# Mutating a minibinder against an AsnC family transcriptional regulator

The target was an AsnC family transcriptional regulator from Actinomycetes.

Target sequence: MVQGYSARINPEAVGHLLSAFVAITPLDPSQPDDAPARLEHIEEVESCYSVAGEESYVLLVRVASARALEDLLQRIRTTANVRTRSTIILNTFYSDRQHIP

Starting 90-residue minibinder: SHHHLSKKEAKKIAKKIRKLAKKAKKNNDKKLQKEAQEYFDILVEAAAQNPYITFPPNALRENMKQAVEAGNLGGVKFLLDLVFLIMFYQ

All structures and binding outcomes here were computed predictions, with no experimental measurements behind them.

## Round 1: N50S

Binder N50, a loop residue with no consistent target contact, was shortened to serine. Predicted binding was essentially unchanged, so the starting design remained the baseline. S50 made no lasting contact either. Elsewhere, the hydrogen bond from binder N63 to target N91 disappeared, suggesting that the complex depended little on it.

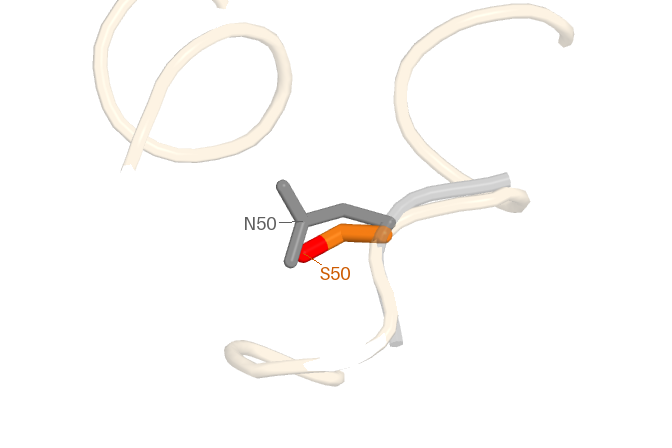
N50S, with the old side chain in gray and the new in orange; target residues, blue in close-ups, are too distant to appear here. In every panel, a dashed line is a polar contact in that particular model; a bond that most other predictions lack is treated as absent in the text.

## Round 2: I86L

In binder helix 4, I86 only grazed target I88 before being swapped for its isomer, leucine. The result was a large predicted loss, and the mutation was dropped. The variant could not be placed reliably on the target. So slight a contact did not explain this, although shifting the side chain's branch point may have disturbed the binder's own packing.

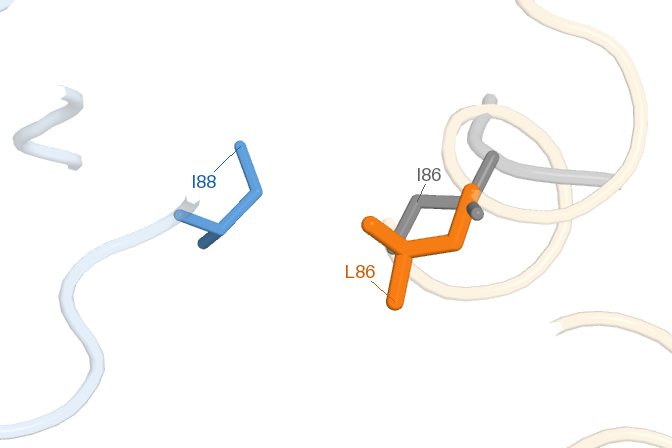
I86L beside target I88.

## Round 3: N63H

Histidine replaced N63 in binder helix 3, the hydrogen-bond partner of target N91. This was predicted to be tolerated, with no real gain, and the baseline kept its asparagine. H63 preserved the bond to N91 and also rested against target L90. An imidazole ring can serve both purposes, but the extra packing apparently added little.

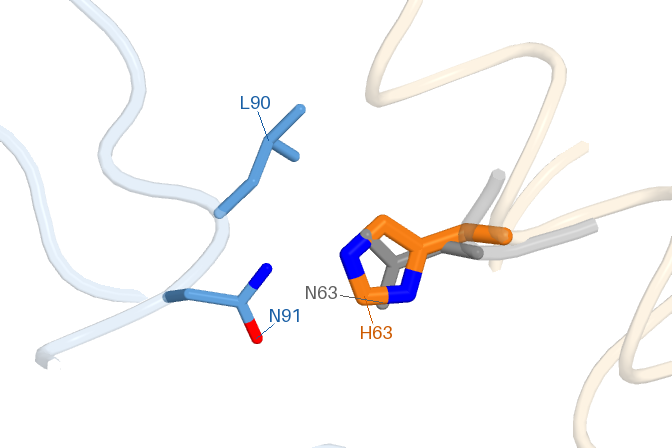
N63H with target L90 and N91.

## Round 4: L85Q

Binder L85, in helix 4, lay against A66, L69 and E70 on a target helix. Changing it to glutamine was predicted to destabilize the complex severely, and leucine stayed. No dependable binding mode emerged. Glutamine is close to leucine in size, so the likely problem was a polar amide where the target offered mostly nonpolar packing.

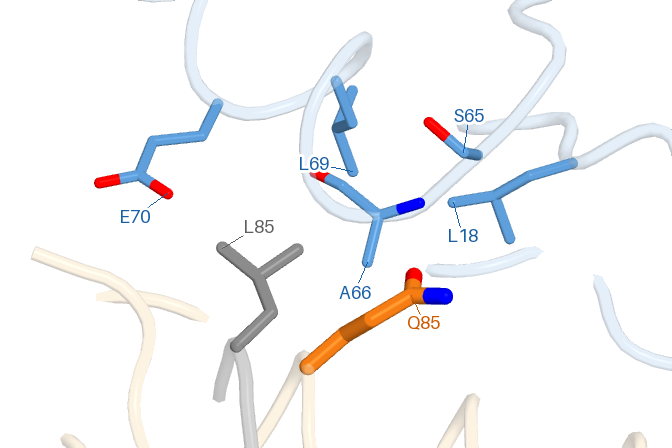
L85Q among target L18, S65, A66, L69 and E70.

## Round 5: F78Y

This mutation added a hydroxyl to F78, whose ring reached from binder helix 4 to target H16 and L18. Predicted binding was reduced, leaving the baseline as it was. The modelled complex was too uncertain to assign new contacts. The hydroxyl may have lacked room, or shed water without finding a hydrogen-bond partner.

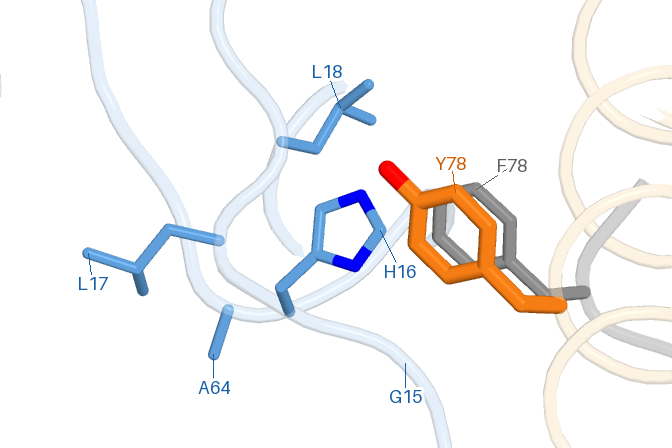
F78Y near target G15, H16, L17, L18 and A64.

## Round 6: G75S

G75, in binder helix 4, brushed target H16 and was mutated to serine. The change was predicted to be neutral and was not carried forward. S75 formed a hydrogen bond with H16. Such a bond has to compete with water, which may be why it brought no net benefit.

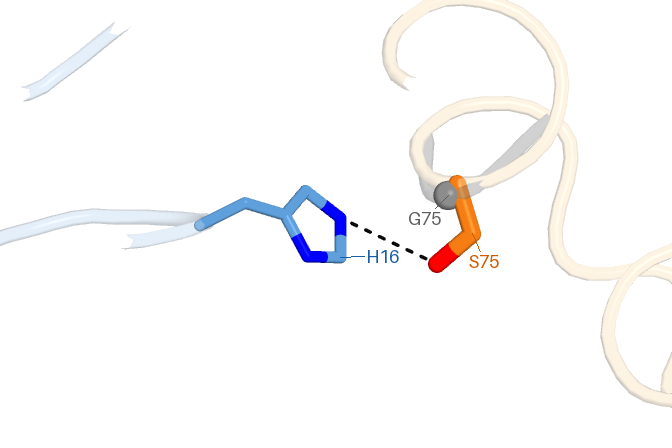
G75S next to target H16.

## Round 7: I53L

Binder loop residue I53 nestled against S86 and I88 on a target strand. Putting leucine there gave a predicted loss, so isoleucine was retained. The variant had no well-defined position on the target. Because the two residues are similarly hydrophobic, shape probably mattered: isoleucine's beta branch suits the extended backbone needed to run alongside a strand.

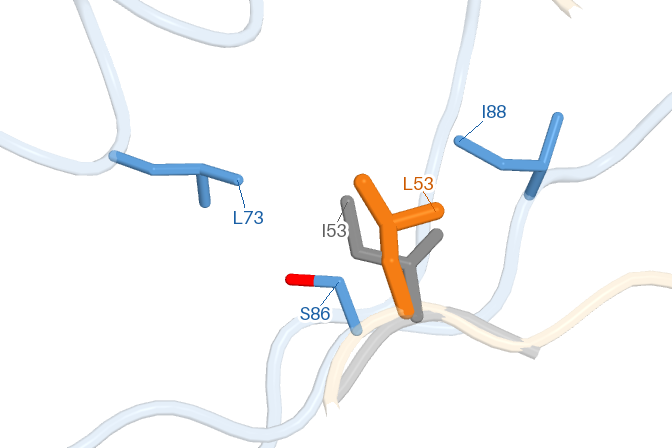
I53L with target L73, S86 and I88.

## Round 8: Y52D

Y52, in the same binder loop, shared a backbone-to-backbone hydrogen bond with target S86. Aspartate at this position was predicted to be damaging and was rejected. No trustworthy arrangement of the chains was found. Aspartate can make the same backbone bond, so that contact alone did not explain the loss; its weak preference for strand-like conformations may have contributed.

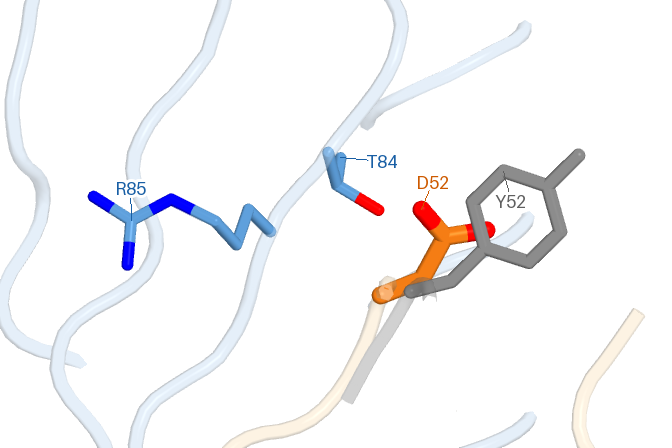
Y52D alongside target T84 and R85.

## Round 9: I53Y

Binder I53, which contacted target S86 and I88, was next enlarged to tyrosine. Predicted binding fell, and the baseline stood. The binder's placement became uncertain. Tyrosine is comfortable in strands, so backbone preference seemed an incomplete explanation. Together with I53L, this suggested a space fitted to isoleucine's compact shape.

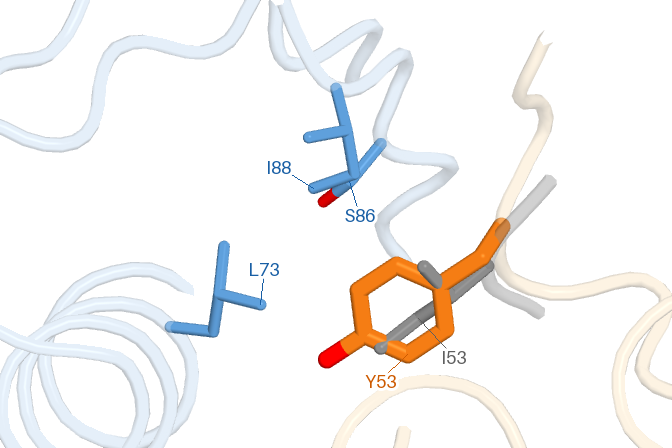
I53Y near target L73, S86 and I88.

## Round 10: P51E

Glutamate replaced P51, a binder loop residue in marginal contact with target R85. The mutation was predicted to destabilize the complex and was discarded. Without a reliable docked structure, there was no evidence of a salt bridge to R85. Proline's rigidity may have helped position the following residues for pairing with the target strand.

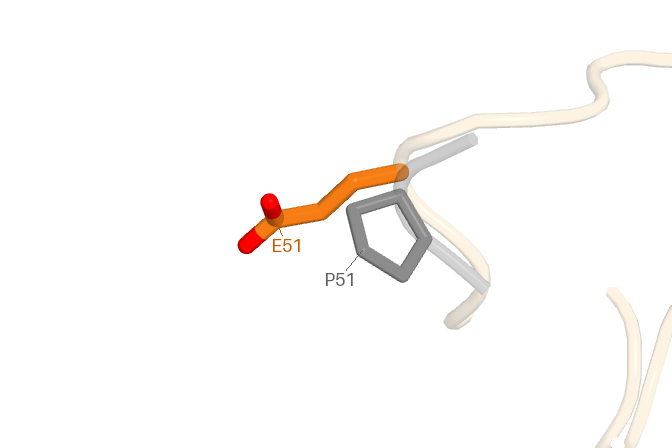
P51E, with no target residue near enough to be drawn.

## Round 11: L82K

L82 projected from binder helix 4 onto target L18 and I88, and was changed to lysine. A large predicted loss followed, so leucine remained. The chains no longer adopted a convincing arrangement. Lysine probably gave up a close hydrophobic fit while bringing a charge up to two side chains that could not compensate for it.

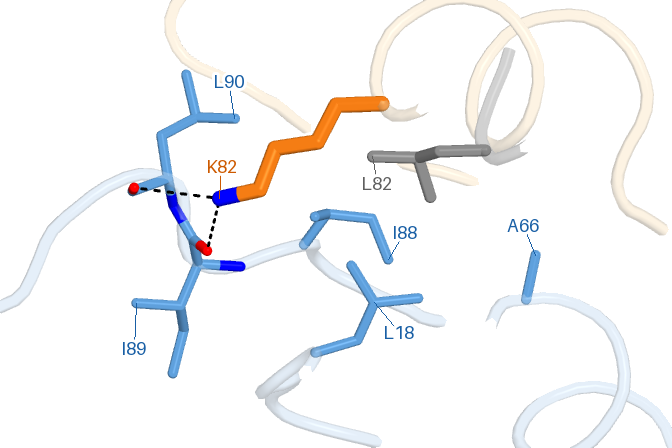
L82K among target L18, A66, I88, I89 and L90.

## Round 12: A59L

In binder helix 3, A59 made only glancing contact with target L90 and N91. Enlarging it to leucine reduced predicted binding, and alanine was kept. The model gave no dependable view of the new contacts. A light contact need not mean spare room, and leucine may have crowded this target loop.

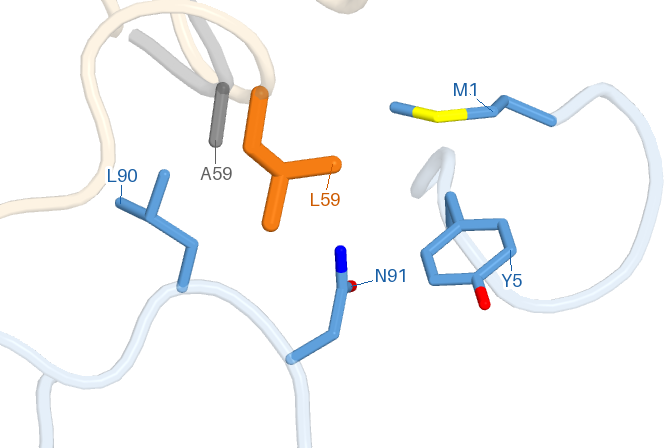
A59L with target M1, Y5, L90 and N91.

## Round 13: L82F

Phenylalanine was substituted for binder L82, the residue seated on target L18 and I88. This was predicted to be highly damaging, and the baseline did not change. No clear binding mode survived. Since phenylalanine is also nonpolar, hydrophobicity alone appeared insufficient; a broad, rigid ring probably could not fit where leucine had.

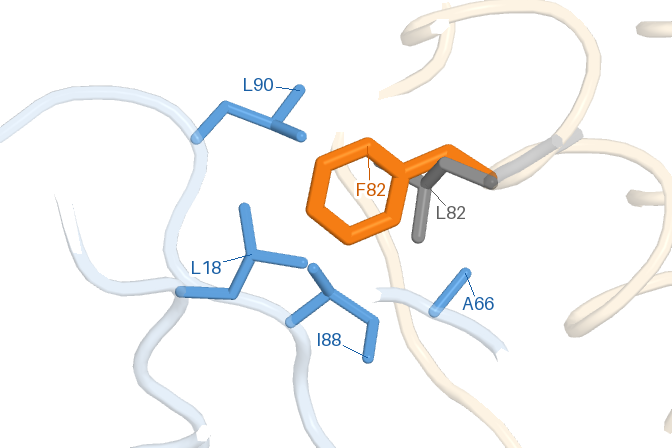
L82F near target L18, A66, I88 and L90.

## Round 14: P56Y

Binder loop residue P56, which leaned on target L90, became tyrosine. Predicted binding dropped sharply, and the variant was set aside. Its orientation on the target could not be established. One plausible cause was that the much larger side chain had nowhere to go between the binder loop and the target.

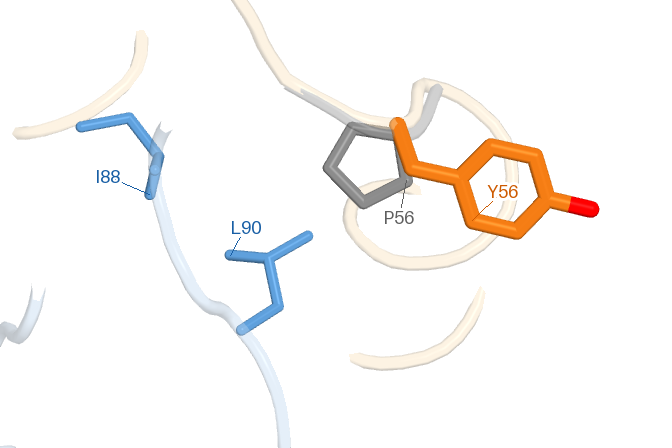
P56Y superimposed on the baseline's pose, with target I88 and L90.

## Round 15: F78T

The ring of binder F78, which covered target H16 and L18, was exchanged for a small threonine side chain. The outcome was a predicted loss, so phenylalanine stayed. The resulting interface was poorly defined. Threonine probably could not span the same surface, and with F78Y this pointed to a preference for a large, wholly nonpolar group.

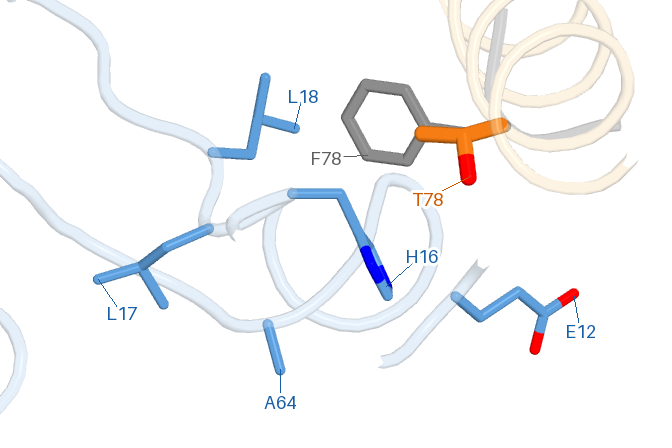
F78T with target E12, H16, L17, L18 and A64.

## Round 16: L85E

Binder L85, set against target A66, L69 and E70, was mutated to glutamate. This was predicted to destabilize the complex greatly and was not adopted. No credible bound structure emerged. As with glutamine, losing nonpolar packing was the likely cause, perhaps compounded by repulsion from target E70.

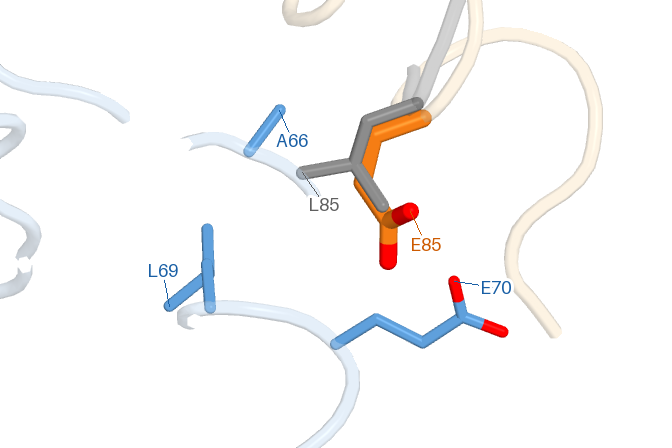
L85E facing target A66, L69 and E70.

## Round 17: T54S

Binder loop residue T54 paired its backbone with those of target S86 and I88 and also hydrogen-bonded to target T87. Trimming it to serine was predicted to be advantageous, and T54S became the baseline.

S54 kept those interactions and added a hydrogen bond to the backbone of target S86. Serine retains threonine's hydroxyl but lacks its methyl, which may have let the hydroxyl turn more freely toward the target strand.

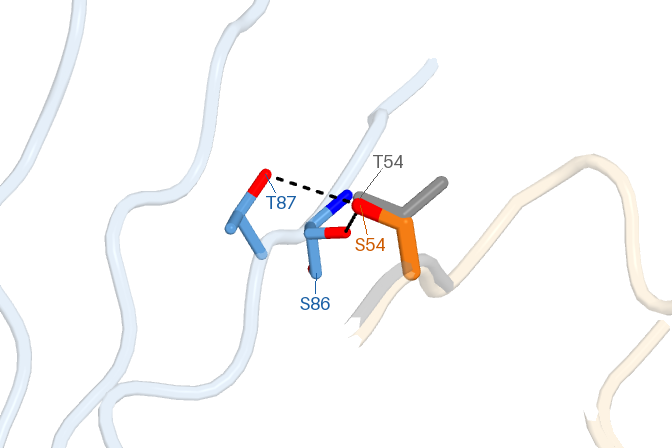
T54S alongside target S86 and T87.

## Round 18: P56D

On the T54S baseline, aspartate replaced binder P56, the loop residue resting on target L90. Predicted binding was greatly improved, making T54S/P56D the baseline.

D56 itself only skimmed L90, but binder A59 now packed against that leucine. No direct contact by aspartate accounted for so large a gain. It may have relaxed the loop or capped the nearby start of helix 3, as aspartates often do, letting A59 settle closer. Given the result with tyrosine, simply removing proline was probably not enough, although that variant had lacked T54S.

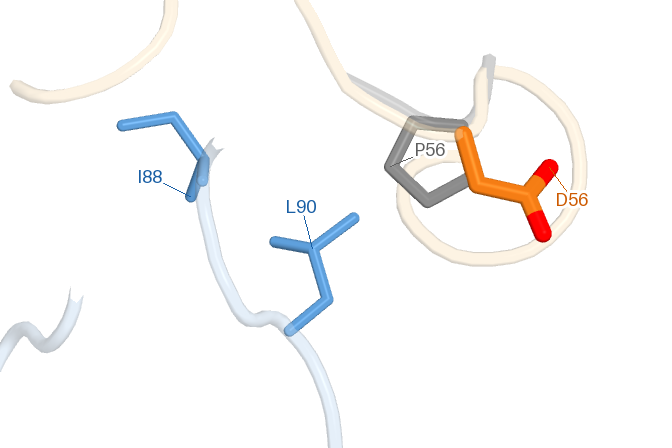
P56D beside target I88 and L90.

## Round 19: L82Y

With T54S/P56D in place, binder L82 still contacted target L18 and I88, and was changed to tyrosine. The predicted loss was large, and the baseline kept leucine. The variant could not be docked with any certainty. This echoed L82F and supported the inference that the site had no room for an aromatic ring.

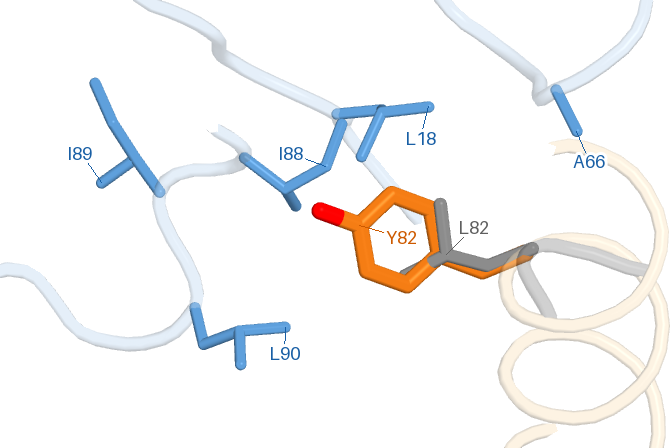
L82Y superimposed on the baseline's pose, with target L18, A66, I88, I89 and L90.

## The final design

The best design was T54S/P56D, a large predicted gain over the start, with a confidently modelled interface.

Final sequence: SHHHLSKKEAKKIAKKIRKLAKKAKKNNDKKLQKEAQEYFDILVEAAAQNPYISFDPNALRENMKQAVEAGNLGGVKFLLDLVFLIMFYQ

Besides the A59 contact, its model showed new packing of binder F55 on target I88 and binder N72 on target E12. Binder Y89, already against target L73, also reached target E70 and hydrogen-bonded to target R77. Of binder S54's hydrogen bonds, only the backbone pairing persisted, so the side-chain explanation for T54S remained tentative.

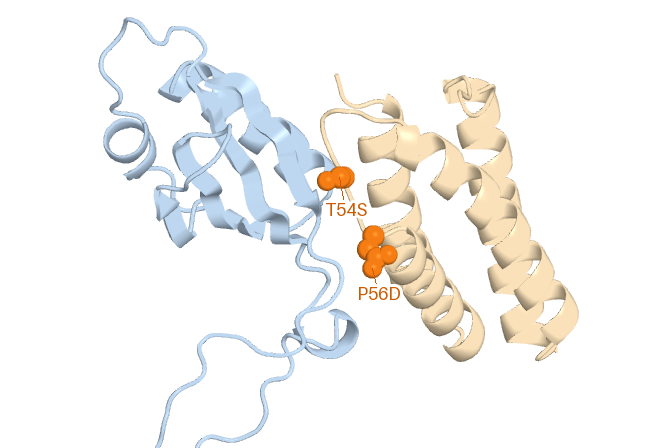
The final complex, with the target in pale blue, the binder in pale orange and the side chains changed by T54S/P56D as orange spheres.

## What this target wants from a binder

The predictions favored a binder loop whose backbone, at positions 52 and 54, paired with the target strand at S86 and I88. Among the residues tried, they preferred proline at 51, tyrosine at 52, isoleucine at 53 and serine at 54. Aspartate was best at 56, though it was tested only alongside S54. Just beyond, a small A59 joined binder L60 against target L90.

They also favored closely fitted nonpolar side chains on binder helix 4: phenylalanine at 78 against target H16 and L18, leucine at 82 against target L18 and I88, and leucine at 85 against target A66, L69 and E70. Binder I86 was worth keeping despite its slight contact.

The largest predicted penalties came from lysine or aromatics at 82, polar or acidic residues at 85, leucine at 86 and tyrosine at 56. Extra bulk at 59 and either replacement at 53 or 78 were also unfavorable, while added contacts at 63 and 75 brought no clear benefit. Overall, the predictions favored preserving the shape of the hydrophobic face and using small polar residues at loop positions 54 and 56.